# Designing a nanobody against UPF0250 protein CMQ78_02195

The target is UPF0250 protein CMQ78_02195 from Gammaproteobacteria.

Target sequence: MSNESQLEKPTIEFPCENYHISVVADMHDGFVKILEEIVGKHCKGFGADALRVTASKNGKYQSFRFLITAESEEQLKKLHEDLKATGRVHMVL

Starting nanobody, numbered sequentially: QLQLVESGGGLVQAGGSMRLSCAASRNISGLTTGWHRQAPGKQRELVAKIFYDFADYADSVKGRFTISRDNTKNTVYLQMNSLKVEDTAVYYCAADNERKDVSYWGQGTQVTVSS

A model of the two together, with the target as the first chain:
Amino acid sequence: MSNESQLEKPTIEFPCENYHISVVADMHDGFVKILEEIVGKHCKGFGADALRVTASKNGKYQSFRFLITAESEEQLKKLHEDLKATGRVHMVL
Amino acid sequence: QLQLVESGGGLVQAGGSMRLSCAASRNISGLTTGWHRQAPGKQRELVAKIFYDFADYADSVKGRFTISRDNTKNTVYLQMNSLKVEDTAVYYCAADNERKDVSYWGQGTQVTVSS
Repeated sequence: MSNESQLEKPTIEFPCENYHISVVADMHDGFVKILEEIVGKHCKGFGADALRVTASKNGKYQSFRFLITAESEEQLKKLHEDLKATGRVHMVL
Repeated sequence: QLQLVESGGGLVQAGGSMRLSCAASRNISGLTTGWHRQAPGKQRELVAKIFYDFADYADSVKGRFTISRDNTKNTVYLQMNSLKVEDTAVYYCAADNERKDVSYWGQGTQVTVSS
């Protein structure tokens, strides 16, 4: 989701079911639990079964891909802020 | 200080292919890198970004564009296939560290797709 400075960018209609999120973070055994807690705080009904987890070829990083129902722009912003605040996240899409 | 220089833009017919390159002045392996584009009168939008093995794309280009990175050459690539007139834009290379709120931008390269 890019920054808006002109009115061409489409807005998301909420609620948006099956909203894709990808999080790339440091490889860390406990991070999946941290991620579940953060996502569960903002997204009702979220469970770890919905996560696709892959490791980078060098083993230093891992990607978490999952779906949520996005309820609002504020929810997505706060989710992003909480993920960034872990200090372990390199990329969120 | 990081400098990014784009190359490879130009004129191409719809349905054609084009590859953009972005040369970085130093090691980019710890950074998220990617491509944005800005069409006339529109907001700059993300096209693709990559961190190590992990790449992602805007919905409008999925299946047509591929981002890749050669860390030994400090270079990021965007392979654009099946180009459409709406892909016409200035394409910008970007590098950032989301954990430290630092971003670097290239000057951009024009891509024009004619019908």

All structures and binding effects here are computed rather than measured, so they may be mistaken.

## Trial 1

What does E98Y do in the nanobody's CDR3?

Prediction: The modelled interface improves, making this the incumbent, the best design so far. E98 offers only a backbone hydrogen bond to target K84. Tyrosine hydrogen-bonds to target H80 and lies against neighbors including L83, K84, V89 and V92. Its ring probably covers nonpolar surface, though the pose also shifts.

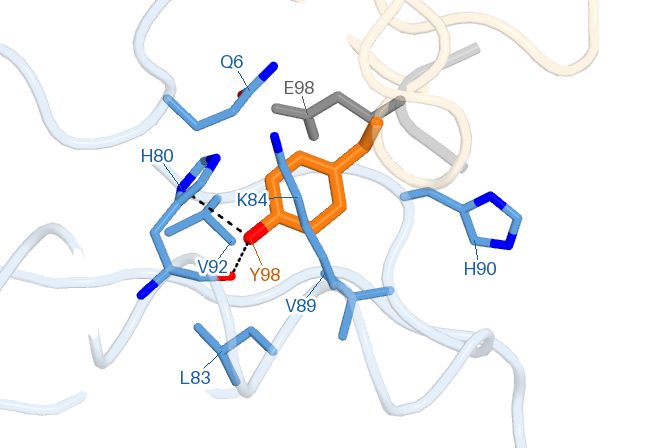
E98Y, with the old side chain gray, the new one orange, and target residues including H80, K84 and V89 blue. Each close-up shows one of several predicted models, with close polar atoms joined by dashes; only those that persist from model to model count as bonds in the text.

## Trial 2

How do Y52L, F54I and A55H fare together in CDR2?

Prediction: The design ranks far worse. In the incumbent, Y52 meets target N58 and Y61, while F54 covers a patch around target V24, Y61 and S63. The variant cannot be placed reliably, leaving the cause unclear.

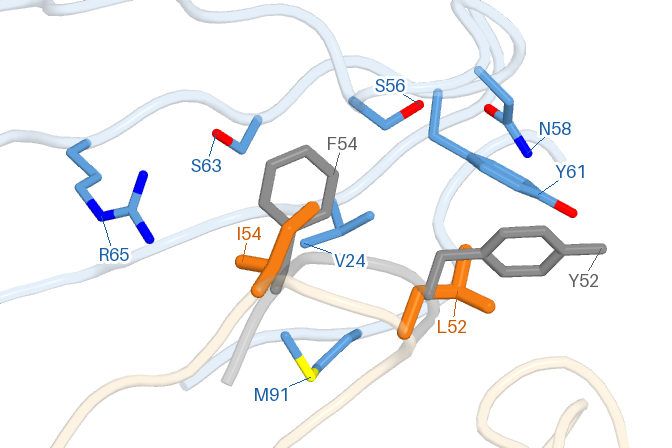
F54I and Y52L near target V24, N58, Y61 and S63.

## Trial 3

What about F54E alone?

Prediction: It is expected to reduce affinity. No dependable pose emerges, but a charge plausibly suits the nonpolar surface of target V24 and Y61 poorly.

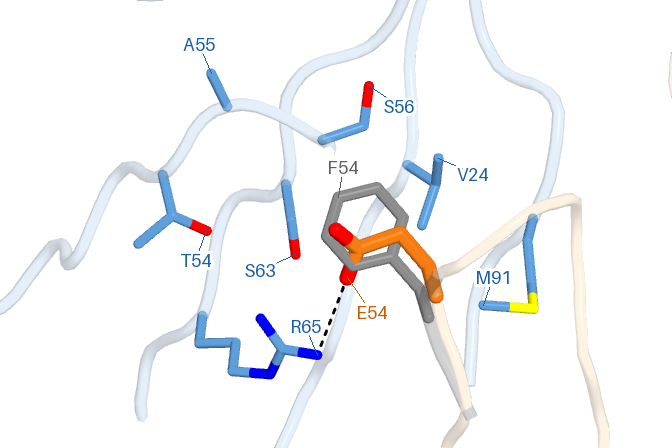
F54E beside target V24, S56 and S63.

## Trial 4

What happens with F54Y and D56L in CDR2?

Prediction: The pair ranks worse. It adds a hydroxyl to the ring facing target V24 and removes an acid beside target L93. With the pose uncertain, neither mutation can be singled out.

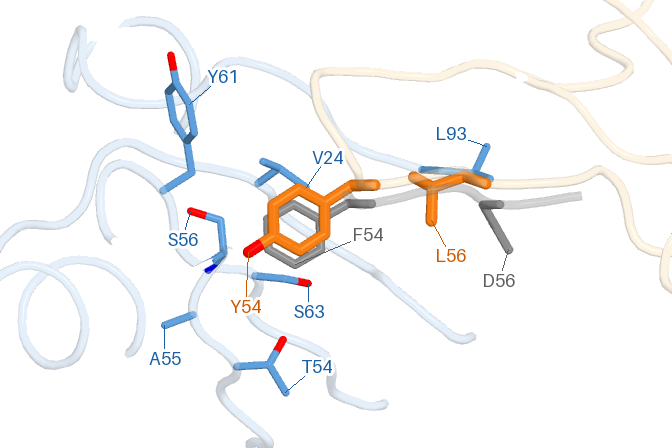
F54Y and D56L with target V24, Y61 and L93.

## Trial 5

How does Y98Q compare with the incumbent?

Prediction: The modelled interface deteriorates. Glutamine only grazes target K84, H90, M91 and V92, and the hydrogen bonds to H80 disappear. This site seems to want more nonpolar bulk.

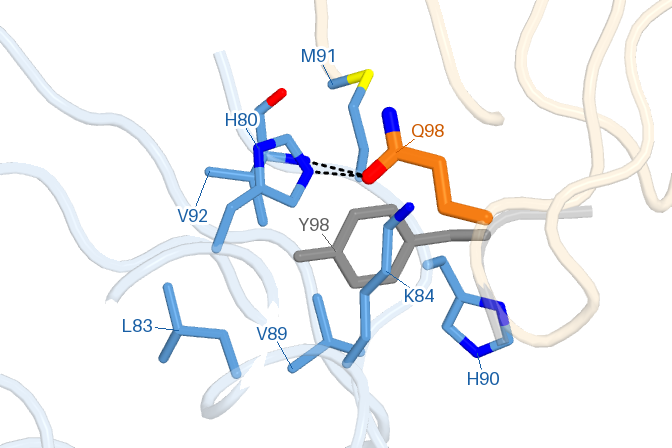
Y98Q among target H80, K84, H90 and V92.

## Trial 6

What follows from Y52L and D53E in CDR2?

Prediction: Together they are expected to hurt. Binder D53 hydrogen-bonds to the backbone of target K57, and Y52 rests against target N58 and Y61. Either fit might be disturbed, but there is no trustworthy pose to check.

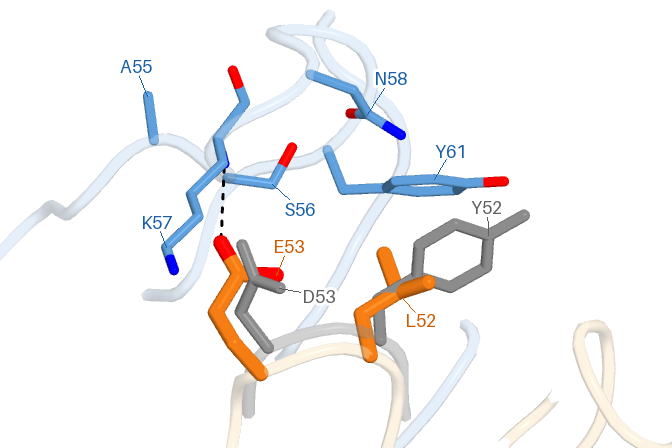
D53E and Y52L near target K57, N58 and Y61.

## Trial 7

What if F54L in CDR2 accompanies R99K in CDR3?

Prediction: The design ranks far better and becomes the incumbent. Leucine keeps the packing around target V24, Y61 and S63 while releasing target T54 and A55. Lysine retains the hydrogen bond to target G87's backbone, though here it lacks arginine's salt bridge to D26.

Elsewhere, binder D56 gains a hydrogen bond to target S22, and binder L46 reaches target L93. The smaller side chains may let the surfaces settle together, but their separate contributions are unknown.

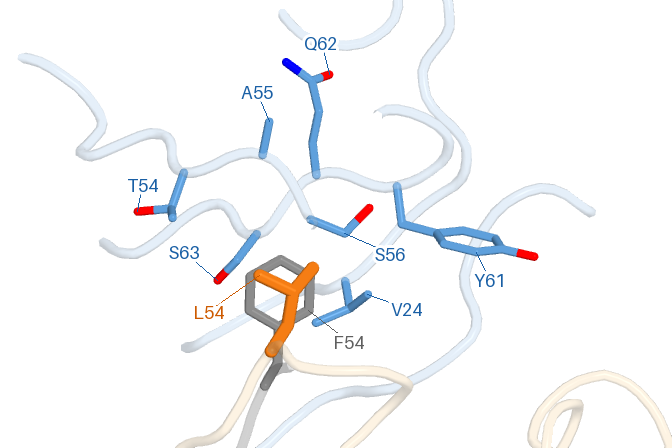
F54L against target V24, S56, Y61 and S63.

## Trial 8

What does F51Y change in CDR2?

Prediction: The ranking barely moves, and the incumbent stays. Either ring contacts target V24, Y61, H90 and M91. Tyrosine adds a hydrogen bond to H90, perhaps offset by the cost of taking its hydroxyl out of water.

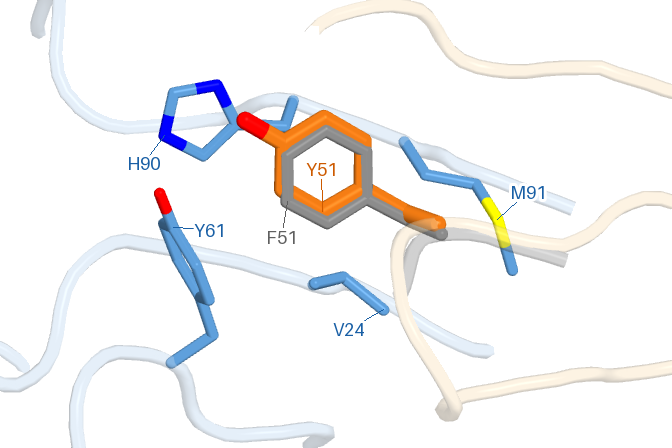
F51Y amid target V24, Y61, H90 and M91.

## Trial 9

How does the design respond to L54G?

Prediction: It is expected to reduce affinity sharply. The pose is unresolved, but glycine presumably leaves a gap over target V24 and Y61 and makes the loop more flexible.

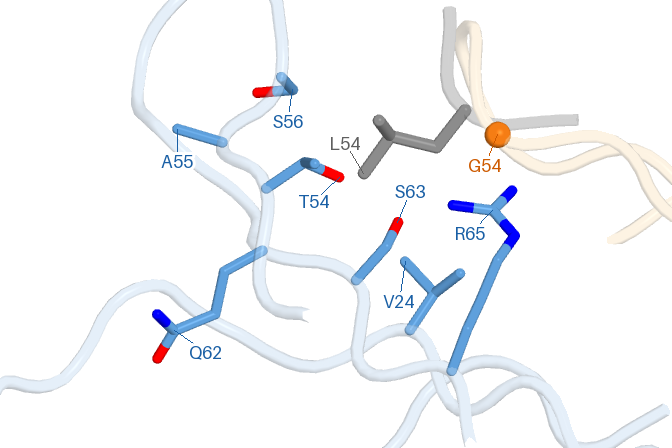
L54G near target V24, S56 and S63.

## Trial 10

Does Y52F make a difference?

Prediction: It ranks about the same and is not kept. Phenylalanine still meets target Y61 and also touches N58, suggesting that the hydroxyl is dispensable.

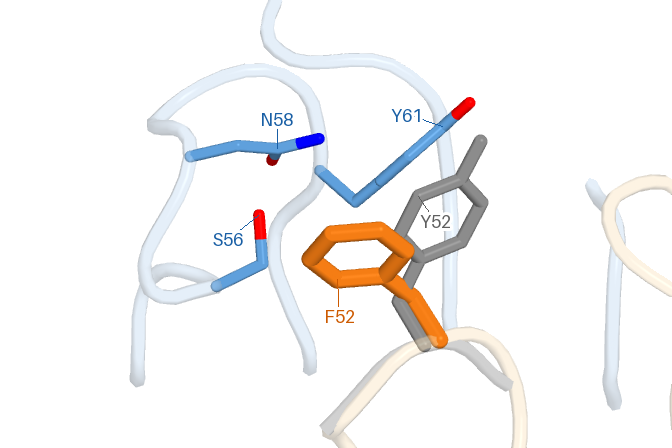
Y52F beside target S56, N58 and Y61.

## Trial 11

Where does L54T rank?

Prediction: It ranks far worse. No reliable pose is available. Threonine is shorter, polar and branched near the backbone, so it probably cannot reproduce leucine's fit against target V24 and Y61.

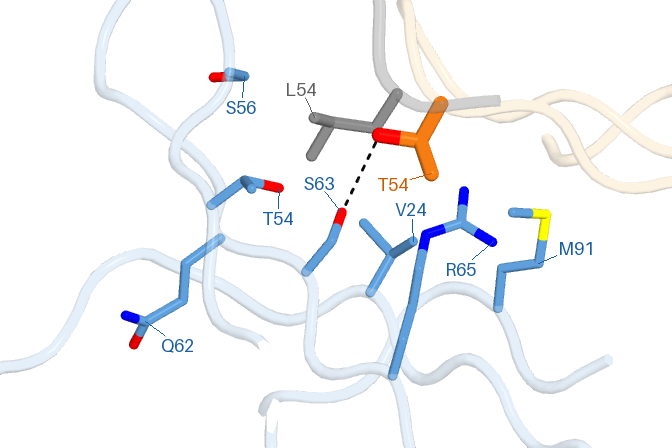
L54T with target V24, Q62 and S63.

## Trial 12

What comes of G30D, Y52D and Y98L, one in each CDR?

Prediction: The combination is expected to enhance affinity and becomes the incumbent. D30 has no lasting target contact, and D52 still touches target Y61. L98 holds on to target K84, V89 and H90 but loses V92 and the hydrogen bonds to H80. Those bonds therefore look optional, although the contacts do not explain the gain.

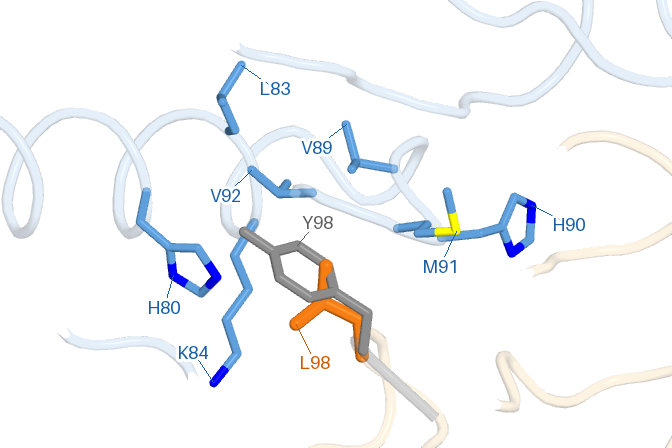
Y98L among target H80, K84, V89 and H90.

## Trial 13

What is the effect of S29D in CDR1?

Prediction: The modelled interface is essentially unchanged, so the incumbent remains. Neither side chain steadily engages the target, which fits a neutral result.

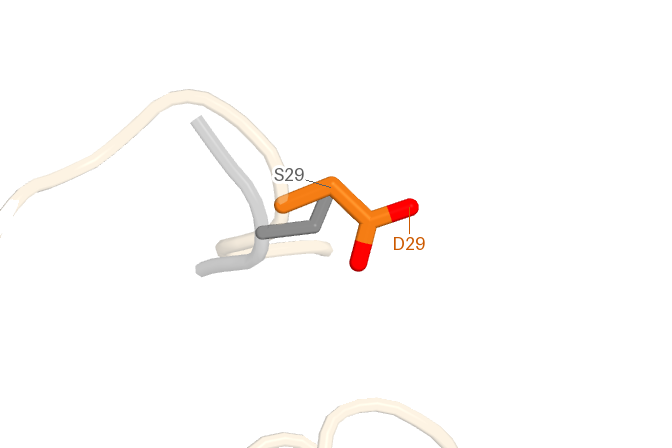
S29D, with no target residue close enough to draw.

## Trial 14

How do D52E, L54F and K99R perform together?

Prediction: The modelled interface deteriorates greatly. E52 gains a hydrogen bond to target N58, R99 gains one to target H90, and F54 reaches target T54 and A55 again. However, binder D56 loses its packing against target S22. This largely reverses trial 7, suggesting that overall fit matters more than added contacts.

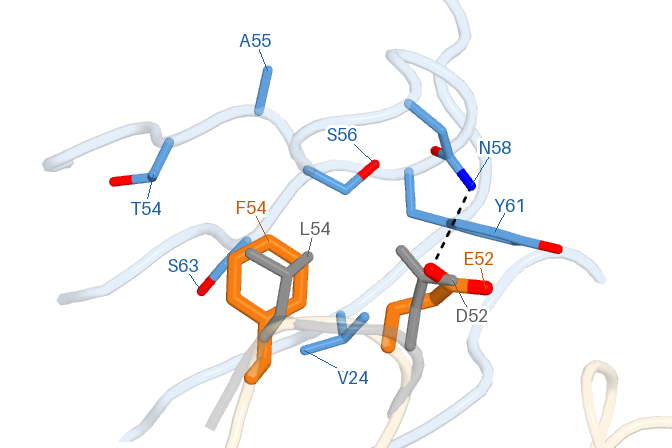
L54F and D52E near target V24, N58 and Y61.

## Trial 15

What about D52F with K99R?

Prediction: The pair is expected to hurt considerably. F52 extends to target S56 and N58, and R99 hydrogen-bonds to target H90, but binder F51 loses target M91. Arginine appears in both this trial and the previous one, making it a suspect, though it is never tested alone.

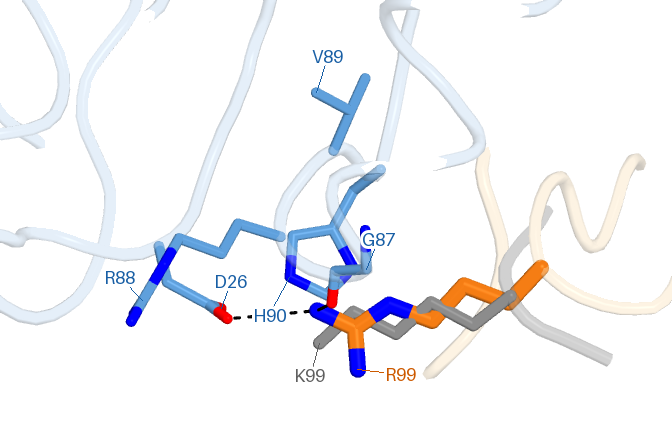
K99R beside target D26, G87 and H90.

## Trial 16

How does F51Y fare on the present incumbent?

Prediction: This time it ranks worse. The ring keeps its partners and again hydrogen-bonds to target H90, while new hydrogen bonds form elsewhere to target E8 and H20. These contacts do not explain the decline, but the mutation's effect appears to depend on the surrounding sequence.

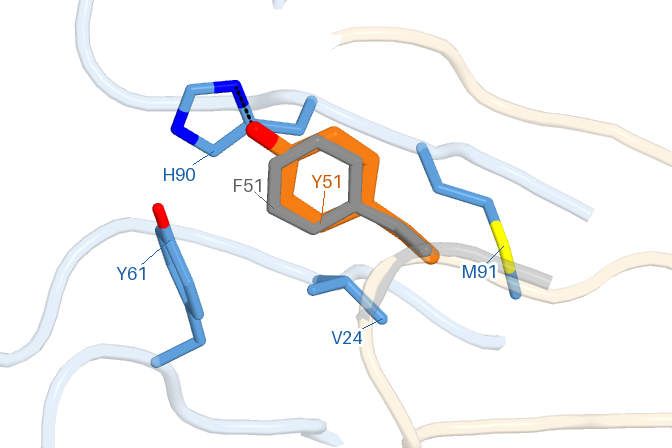
F51Y with target V24, Y61, H90 and M91.

## Trial 17

What does L54Q bring?

Prediction: Glutamine is expected to reduce affinity. It hydrogen-bonds to target S63 but gives up Y61 and Q62, and binder F51 loses target V24. The polar bond apparently cannot repay the lost packing.

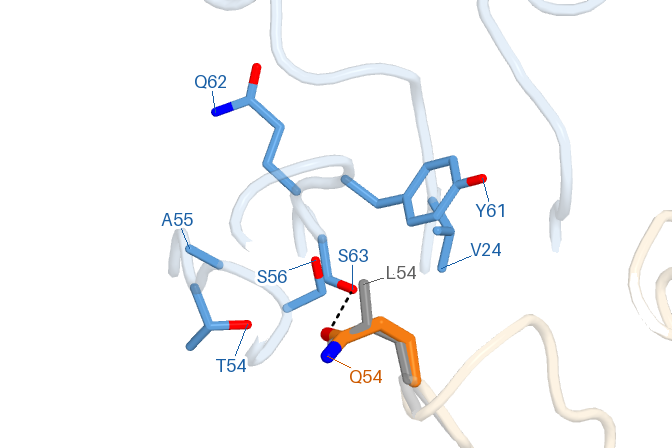
L54Q near target V24, Y61 and S63.

## Trial 18

What results from D56Y, L98S and K99H?

Prediction: The design ranks far worse. Y56 loses the hydrogen bond to target S22 and the incumbent's salt bridge to R65. S98 trades packing against target V89 and H90 for a hydrogen bond to V89's backbone. H99 lacks the salt bridge that K99 now makes to target D26. Binder L46, K49 and F51 also lose contacts, so the blame cannot be assigned to one mutation.

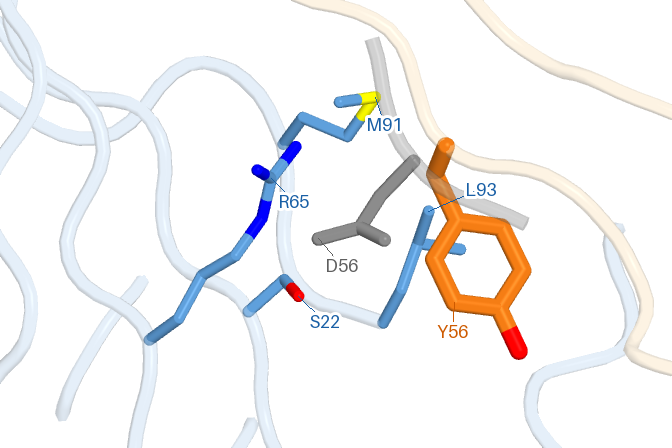
D56Y among target S22, R65, M91 and L93.

## What this target wants

The best design comes from trial 12 and ranks far better than the start, with a confidently modelled interface. It carries G30D, Y52D, F54L, E98L and R99K.

Final sequence: QLQLVESGGGLVQAGGSMRLSCAASRNISDLTTGWHRQAPGKQRELVAKIFDDLADYADSVKGRFTISRDNTKNTVYLQMNSLKVEDTAVYYCAADNLKKDVSYWGQGTQVTVSS

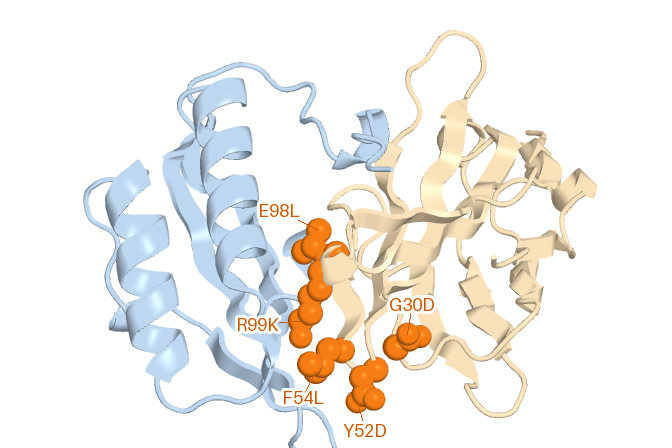
The final complex, with the target pale blue, the binder pale orange and side chains that differ from the start as orange spheres.

The predictions favor a nonpolar center, with binder F51 and L54 over target V24 and Y61. At binder position 98, they favor leucine or tyrosine against target K84, V89 and H90.

Around these sit complementary charges: binder D56 pairs with target R65, K99 with target D26, and D101 with target K84. Binder T32, K49 and D53 hydrogen-bond to the target's backbone. None of these polar contacts is tested in isolation.

The predictions discourage glycine or polar residues at binder position 54, glutamine or glutamate at 98, and restoring F54 and R99 together. A hydroxyl at 51 brings no predicted benefit, and extra hydrogen bonds seem a poor trade for close nonpolar packing.